# Reshaping a minibinder against an acyl carrier protein

The starting design was a 64-residue helical minibinder, modelled against an acyl carrier protein from Rathayibacter.

Target sequence: MMTSATEIFSALVGRAGELLAEKGEAWATEDVPTIHTSLRDLRLDSMEQVELISDLEVQFRVEIDDHRMREARTVGDVCNAIAGETKNSDPVREDF

Starting design: QFLPFASREMRRAVRAIKEALSQYDEPERIELAYEIAQILDRARYEDLERWMERELERYRRRAQ

Predicted complex (target, then binder):
């Protein structure tokens, strides 16, 4: 399986949306997250954030260290952390 | 402080619990989830226990 920044971003937004939907919420069209969106603007409480990160770690078979988690502020920061860990944990797969 | 509960230990706990529960279908999953919630309550892991209670509620809704 090839892991790309686009794949990671899509997975994050999809899973966060599912967590919101379970509590009867959704983003308006203009509020759909981008890589610049603050993690606080996802409207997930603390344990929902833990669940989001844990689910992404399972999906991409990585474990993000606590230093990167403490520094993460945006959706892009989490995506970058996952991408960096896939290079360190799993074989790099490139089609070029 | 942004992600104070997203520690490695908490993420691993959520993962381990979900993996254990995924091995069962209802009603066994509901029974196990309830027992895990009781253990977490006795150990005073309040936030994780609350999350487990929400997970248990999710299972009950799906079982309808």
């Amino acid at each position: 399986m090839m892991t790309s920044a686009t794949e990671i971003f899509s997975a994050l937004v999809g899973r966060a949306g599912e967590l919101l939907a379970e509590k009867g919420e959704a983003w308006a069209t203009e509020d759909v997250p981008t890589i610049h969106t603050s993690l606080r603007d996802l409207r997930l409480d603390s344990m929902e954030q833990v669940e989001l990160i844990s689910d992404l770690e399972v999906q991409f078979r990585v474990e993000i260290d606590d230093h990167r988690m403490r520094e993460a502020r945006t959706v892009g920061d989490v995506c970058n952390a996952i991408a960096g860990e896939t290079k360190n944990s799993d074989p790099v797969r490139e089609d070029f | 402080q942004f992600l104070p509960f997203a520690s490695r230990e908490m993420r691993r706990a959520v993962r381990a619990i979900k993996e254990a529960l995924s091995q069962y279908d209802e009603p066994e999953r509901i029974e196990l989830a309830y027992e895990i919630a009781q253990i977490l309550d006795r150990a005073r892991y309040e936030d994780l226990e609350r999350w487990m209670e929400r997970e248990l509620e999710r299972y009950r809704r799906r079982a309808q």

The binder laid its first and third helices against a largely acidic surface, with its N-terminal loop alongside. Binder Met10 and Trp51 rested on target Met47, while arginines and a lysine paired with target carboxylates, including Glu51, Glu57 and Glu63. All structures and binding outcomes here came from computation, and none was measured.

Each mutant was compared with the parent sequence, meaning the best design up to that point.

## 1. D47L

The D47L mutant scored below the parent sequence. In the binder's third helix, Leu47 leaned on target Met47 just as the aspartate had, and binder Phe2 picked up a contact with target Arg73. Leucine would seem the more natural partner for methionine, so the contacts left this loss unexplained.

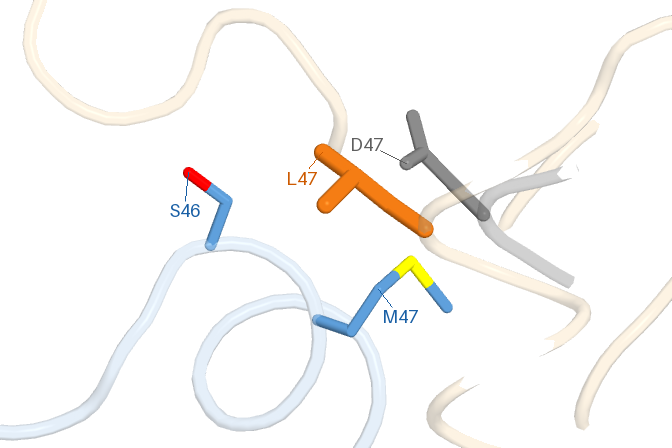
D47L beside target Ser46 and Met47, with the old side chain in gray, the new one in orange and target residues in blue. Dashes in these pictures mark polar contacts in a single prediction; the discussion ignores those that don't recur across predictions.

## 2. R11W, W51H and R58H

Together, R11W, W51H and R58H were predicted to weaken binding greatly, and the binder could no longer be placed reliably. Its Arg11 had formed salt bridges with target Glu57 and Asp66, its Trp51 had hydrogen-bonded to target Glu51, and its Arg58 had paired with target Glu22 and Glu51. Removing positive charge from both helices probably hurt, though no single replacement could be blamed.

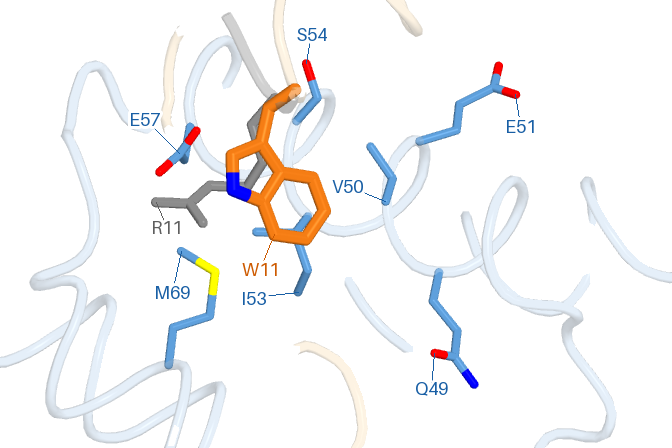
R11W among target residues including Val50, Ile53, Ser54 and Glu57.

## 3. R8L

R8L brought a large predicted gain and was carried forward. Near the start of the first helix, Leu8 gave up the arginine's salt bridge with target Glu63, but still lay against that residue and kept the backbone hydrogen bond to target Asp66. The charge was evidently dispensable here. A compact, less flexible side chain may have fitted better, although no new contact accounted for the gain.

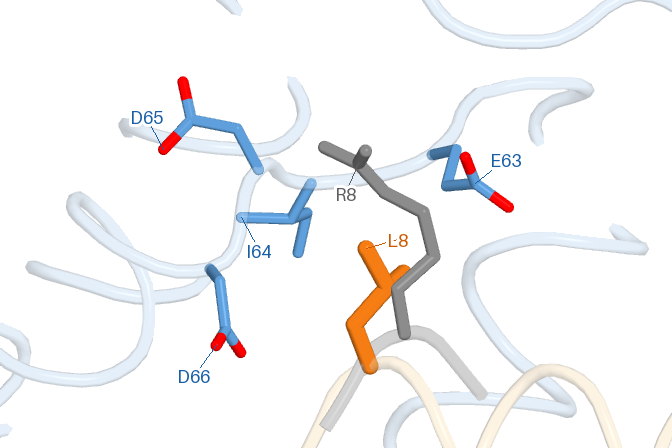
R8L next to target Glu63, Ile64, Asp65 and Asp66.

## 4. A6P

Predicted affinity increased with A6P, which joined the parent sequence. In the binder's N-terminal loop, alanine had reached only target Val50, whereas proline also met Gln49, Ile53 and Met69. Binder Phe5 gained contacts with target Asp66 and Arg70, and binder Arg11 with target Val50. The proline ring probably filled this mostly nonpolar patch while stiffening the loop.

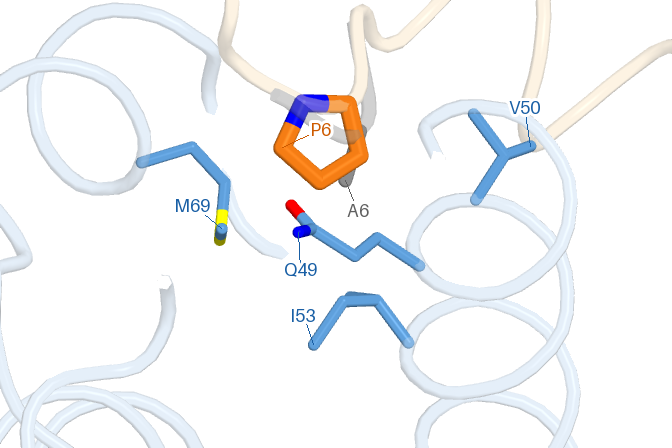
A6P with target Gln49, Val50, Ile53 and Met69.

## 5. E55K

By the score, E55K was far inferior. Locally the change looked favorable: in the third helix, a glutamate close to the like-charged target Glu51 became a lysine that paired with both Glu51 and Glu22. However, binder Arg58 lost its salt bridge to Glu51, binder Arg15 lost one to target Glu63, and binder Asp47 came near target Asp45 while hydrogen-bonding to Ser46. The lost pairs and new repulsion may have outweighed the benefit.

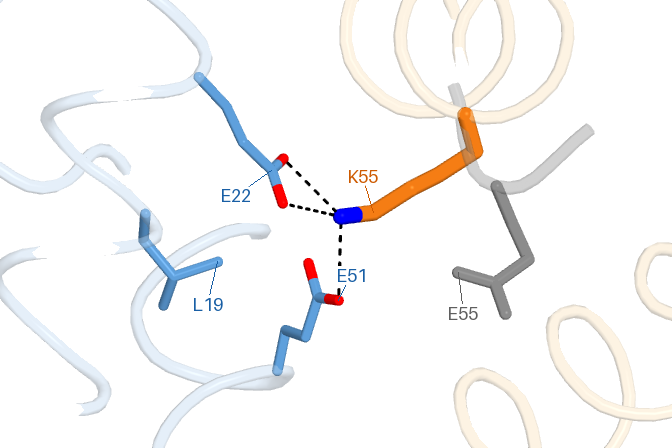
E55K near target Leu19, Glu22 and Glu51.

## 6. R11K

The R11K mutant scored far below the parent sequence and had no dependable binding pose. From the first helix, Arg11 had lain along target Val50, Ile53, Ser54 and Glu57, paired with Glu57 and Asp66, and hydrogen-bonded to the backbone of Ile64. Lysine kept the charge, but its shorter reach and single amino group probably could not serve so many partners.

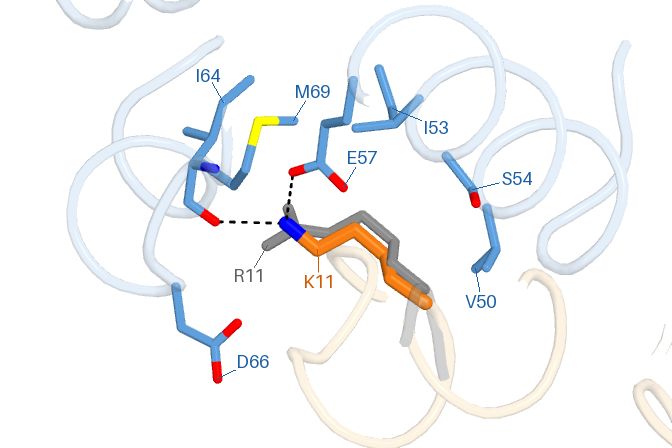
R11K with target residues including Ile53, Glu57, Ile64 and Asp66.

## 7. R11M

R11M caused a large predicted loss, again leaving the binder's placement uncertain. Methionine could mimic the nonpolar stem of arginine, but could neither form its salt bridges nor donate its side-chain hydrogen bonds. Taken with the lysine result, this suggested that the site needed the guanidinium group itself.

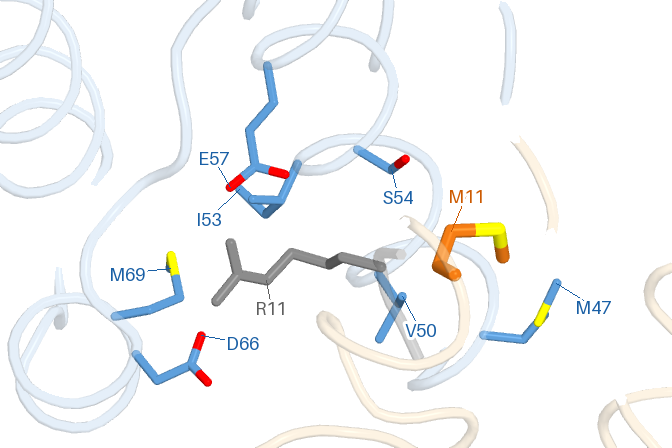
R11M amid target residues including Val50, Ile53, Glu57 and Asp66.

## 8. S7T, L8R and Y24A

Predicted affinity decreased sharply with S7T, L8R and Y24A. Binder position 7 only grazed target Asp66 with either side chain, and position 24 had no lasting contact. Arg8 recovered its salt bridge with target Glu63, while binder Arg11 lost touch with target Val50. The result agreed with the earlier preference for Leu8, though the other replacements may have contributed.

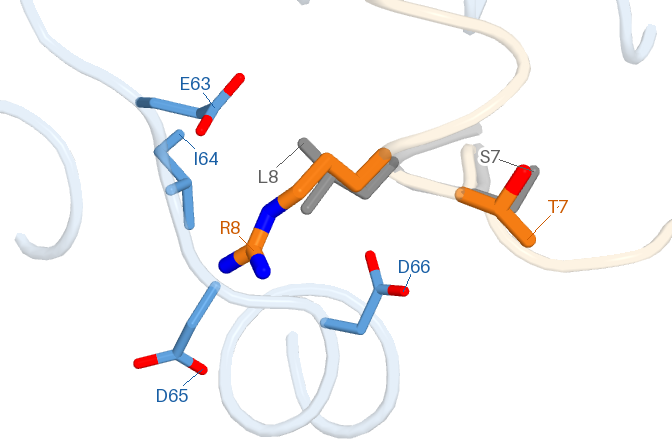
L8R and S7T alongside target Glu63, Ile64, Asp65 and Asp66.

## 9. K18Y

K18Y was predicted to weaken binding severely, and no trustworthy pose emerged. Despite lying near the positive target Arg15, the binder's first-helix Lys18 had formed salt bridges with target Glu51 and Asp55. A bulky, neutral tyrosine could replace neither, which likely explained the loss.

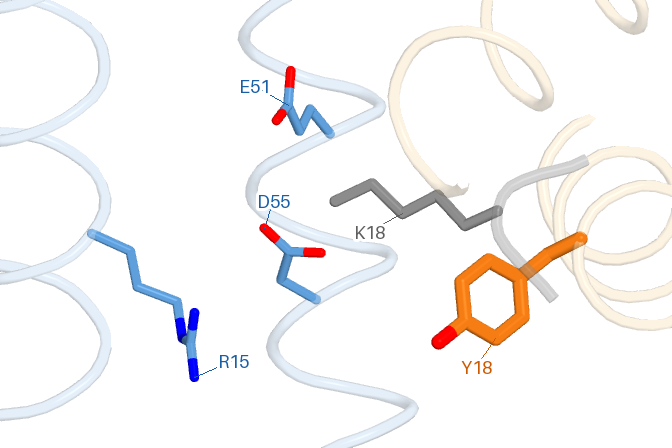
K18Y by target Arg15, Glu51 and Asp55.

## 10. R58E

With R58E, the design scored far below the parent sequence. Late in the third helix, Arg58 had paired with target Glu22 and Glu51, whereas the glutamate made no consistent contact. Binder Glu55 also ended up near Glu22. Extra negative charge facing this acidic patch was probably repelled.

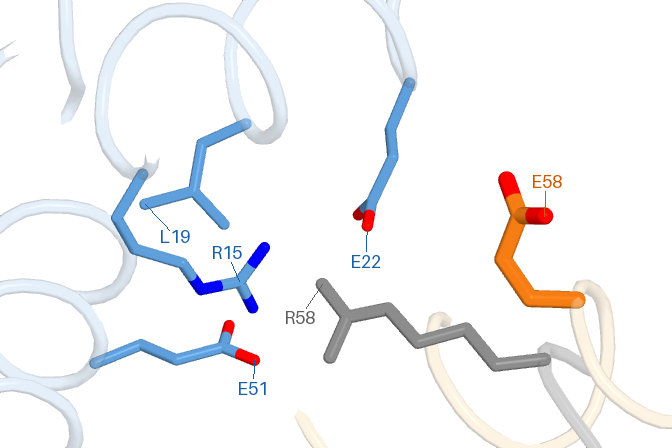
R58E with target Arg15, Leu19, Glu22 and Glu51.

## 11. P4G, D47L and E55K

The mutant combining P4G, D47L and E55K was superior by the score and became the parent sequence. Gly4 lost proline's faint contact with target Gln49. Leu47 stayed on target Met47, now joined by binder Leu48. Lys55 paired with target Glu22 and Glu51, although it lay near target Arg15, and binder Arg58 again lost its bridge to Glu51.

Both D47L and E55K had been predicted losses alone. Perhaps leucine removed the repulsion between binder Asp47 and target Asp45 that had accompanied E55K, but P4G was never tested separately, so the credit belonged to the combination.

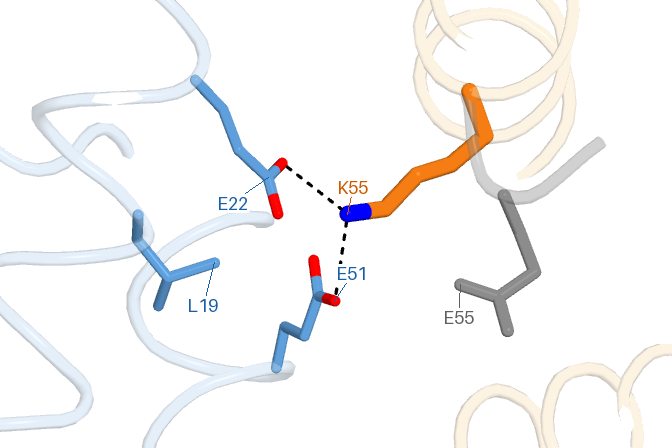
E55K shown with target Leu19, Glu22 and Glu51.

## 12. F2P, S7T and P27S

A large predicted loss followed F2P, S7T and P27S. Binder positions 2 and 27 had no persistent target contact before or after, and Thr7 brushed target Asp66 as serine had. The contacts offered no explanation, though moving prolines could have altered the binder's backbone preferences.

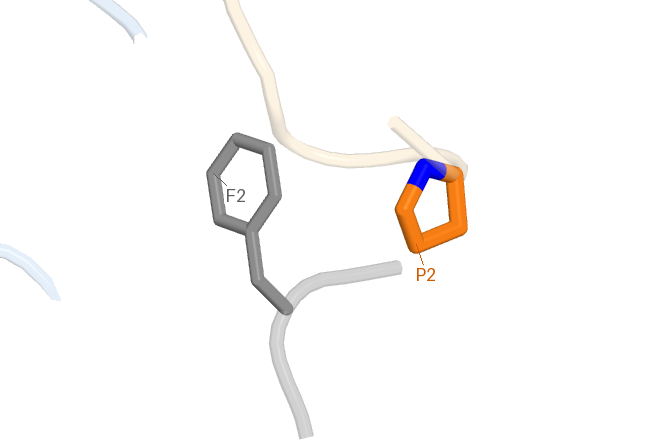
F2P, with the old binder laid onto the new pose and no target residue close enough to draw.

## 13. F5E, R29I and Y34R

F5E, R29I and Y34R together proved far inferior by the score. In the binder's loop, Phe5 had covered target Asp66, Met69 and Arg70, while glutamate scarcely reached Arg70. Binder Pro6 also lost contact with target Ile53. The other two positions, in the second helix, stayed off the interface. Poorer loop packing was a plausible cause, but effects on the fold could not be excluded.

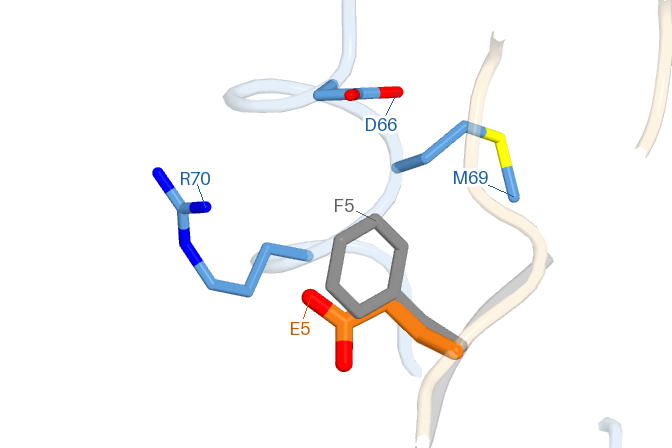
F5E beside target Asp66, Met69 and Arg70.

## 14. L40F

Predicted affinity decreased steeply with L40F. Neither side chain at this second-helix position kept contact with the target. The larger ring may have disturbed the binder's own packing, but the interface gave no direct clue.

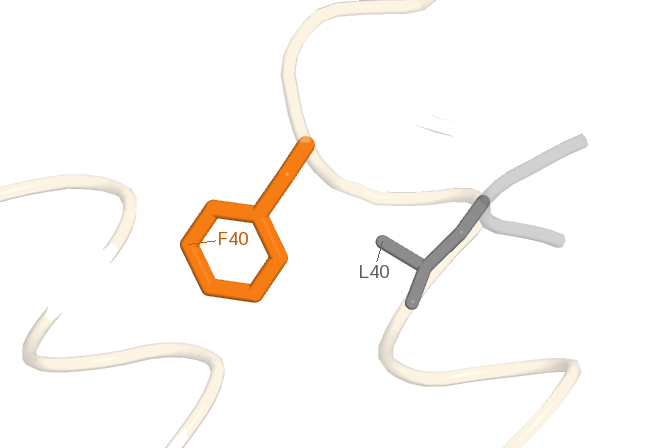
L40F, with the old binder overlaid on the new pose and no target residue near enough to show.

## 15. R12N

R12N scored well below the parent sequence, a large drop. In the first helix, Arg12 had paired with target Glu63, and the shorter, neutral asparagine made no stable contact. Binder Arg15 lost its own bridge to Glu63, and binder Pro6 parted from target Gln49, which binder Phe2 now touched. Arg12 seemingly helped hold this end of the interface in place.

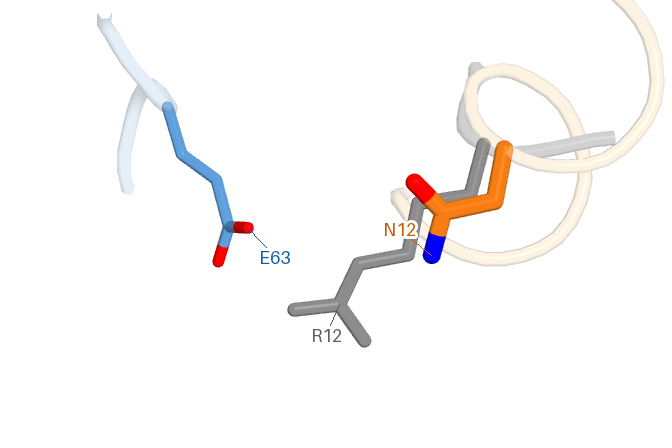
R12N and target Glu63.

## 16. F5E

On its own, F5E was predicted to weaken binding. Binder Glu5 formed a salt bridge with target Arg70 but gave up the ring's contacts with Asp66 and Met69, and binder Arg11 lost its contact with target Val50. One ion pair apparently could not repay the lost packing. The loss was milder than in mutant 13, suggesting that R29I, Y34R or both had added to it there.

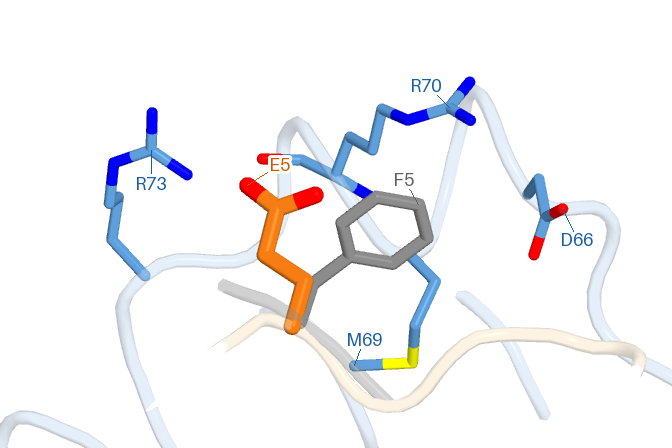
F5E with target Asp66, Met69, Arg70 and Arg73.

## What the target favored

The best design was mutant 11, carrying P4G, A6P, R8L, D47L and E55K. It scored far above the starting design, and its interface was predicted with confidence.

Final design: QFLGFPSLEMRRAVRAIKEALSQYDEPERIELAYEIAQILDRARYELLERWMERKLERYRRRAQ

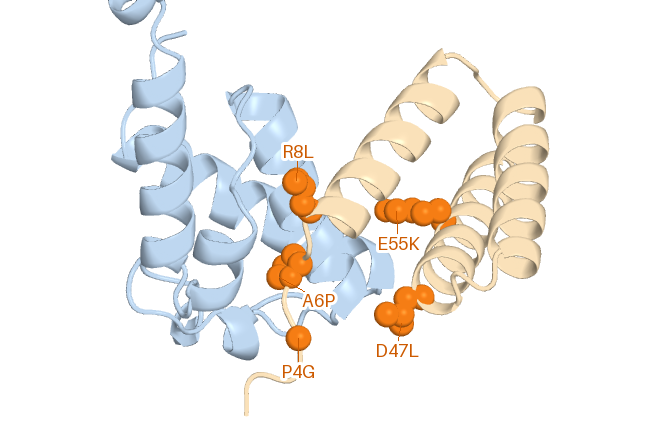
The final complex, with the target in pale blue, the binder in pale orange and side chains that differ from the start as orange spheres.

The predictions favored positive side chains aimed at particular target carboxylates: binder Arg11 at Glu57 and Asp66, Arg12 at Glu63, and Lys18 at Glu51 and Asp55. Even lysine could not stand in for Arg11. At binder position 58, facing target Glu22, arginine was much preferred to glutamate.

They also favored nonpolar packing, with binder Phe5 over target Met69 and Arg70, Pro6 against Val50 and Ile53, and Leu8 beside Glu63. Binder Met10, Leu47, Leu48 and Trp51 gathered around target Met47, though Leu47, like Lys55, was favored only in the combination that included Gly4.

The changes to avoid, by these predictions, were stripping charge from positions 11, 12 and 18, trading packing for a salt bridge at positions 5 and 8, and putting an aromatic ring in place of Leu40, even though it lay off the interface.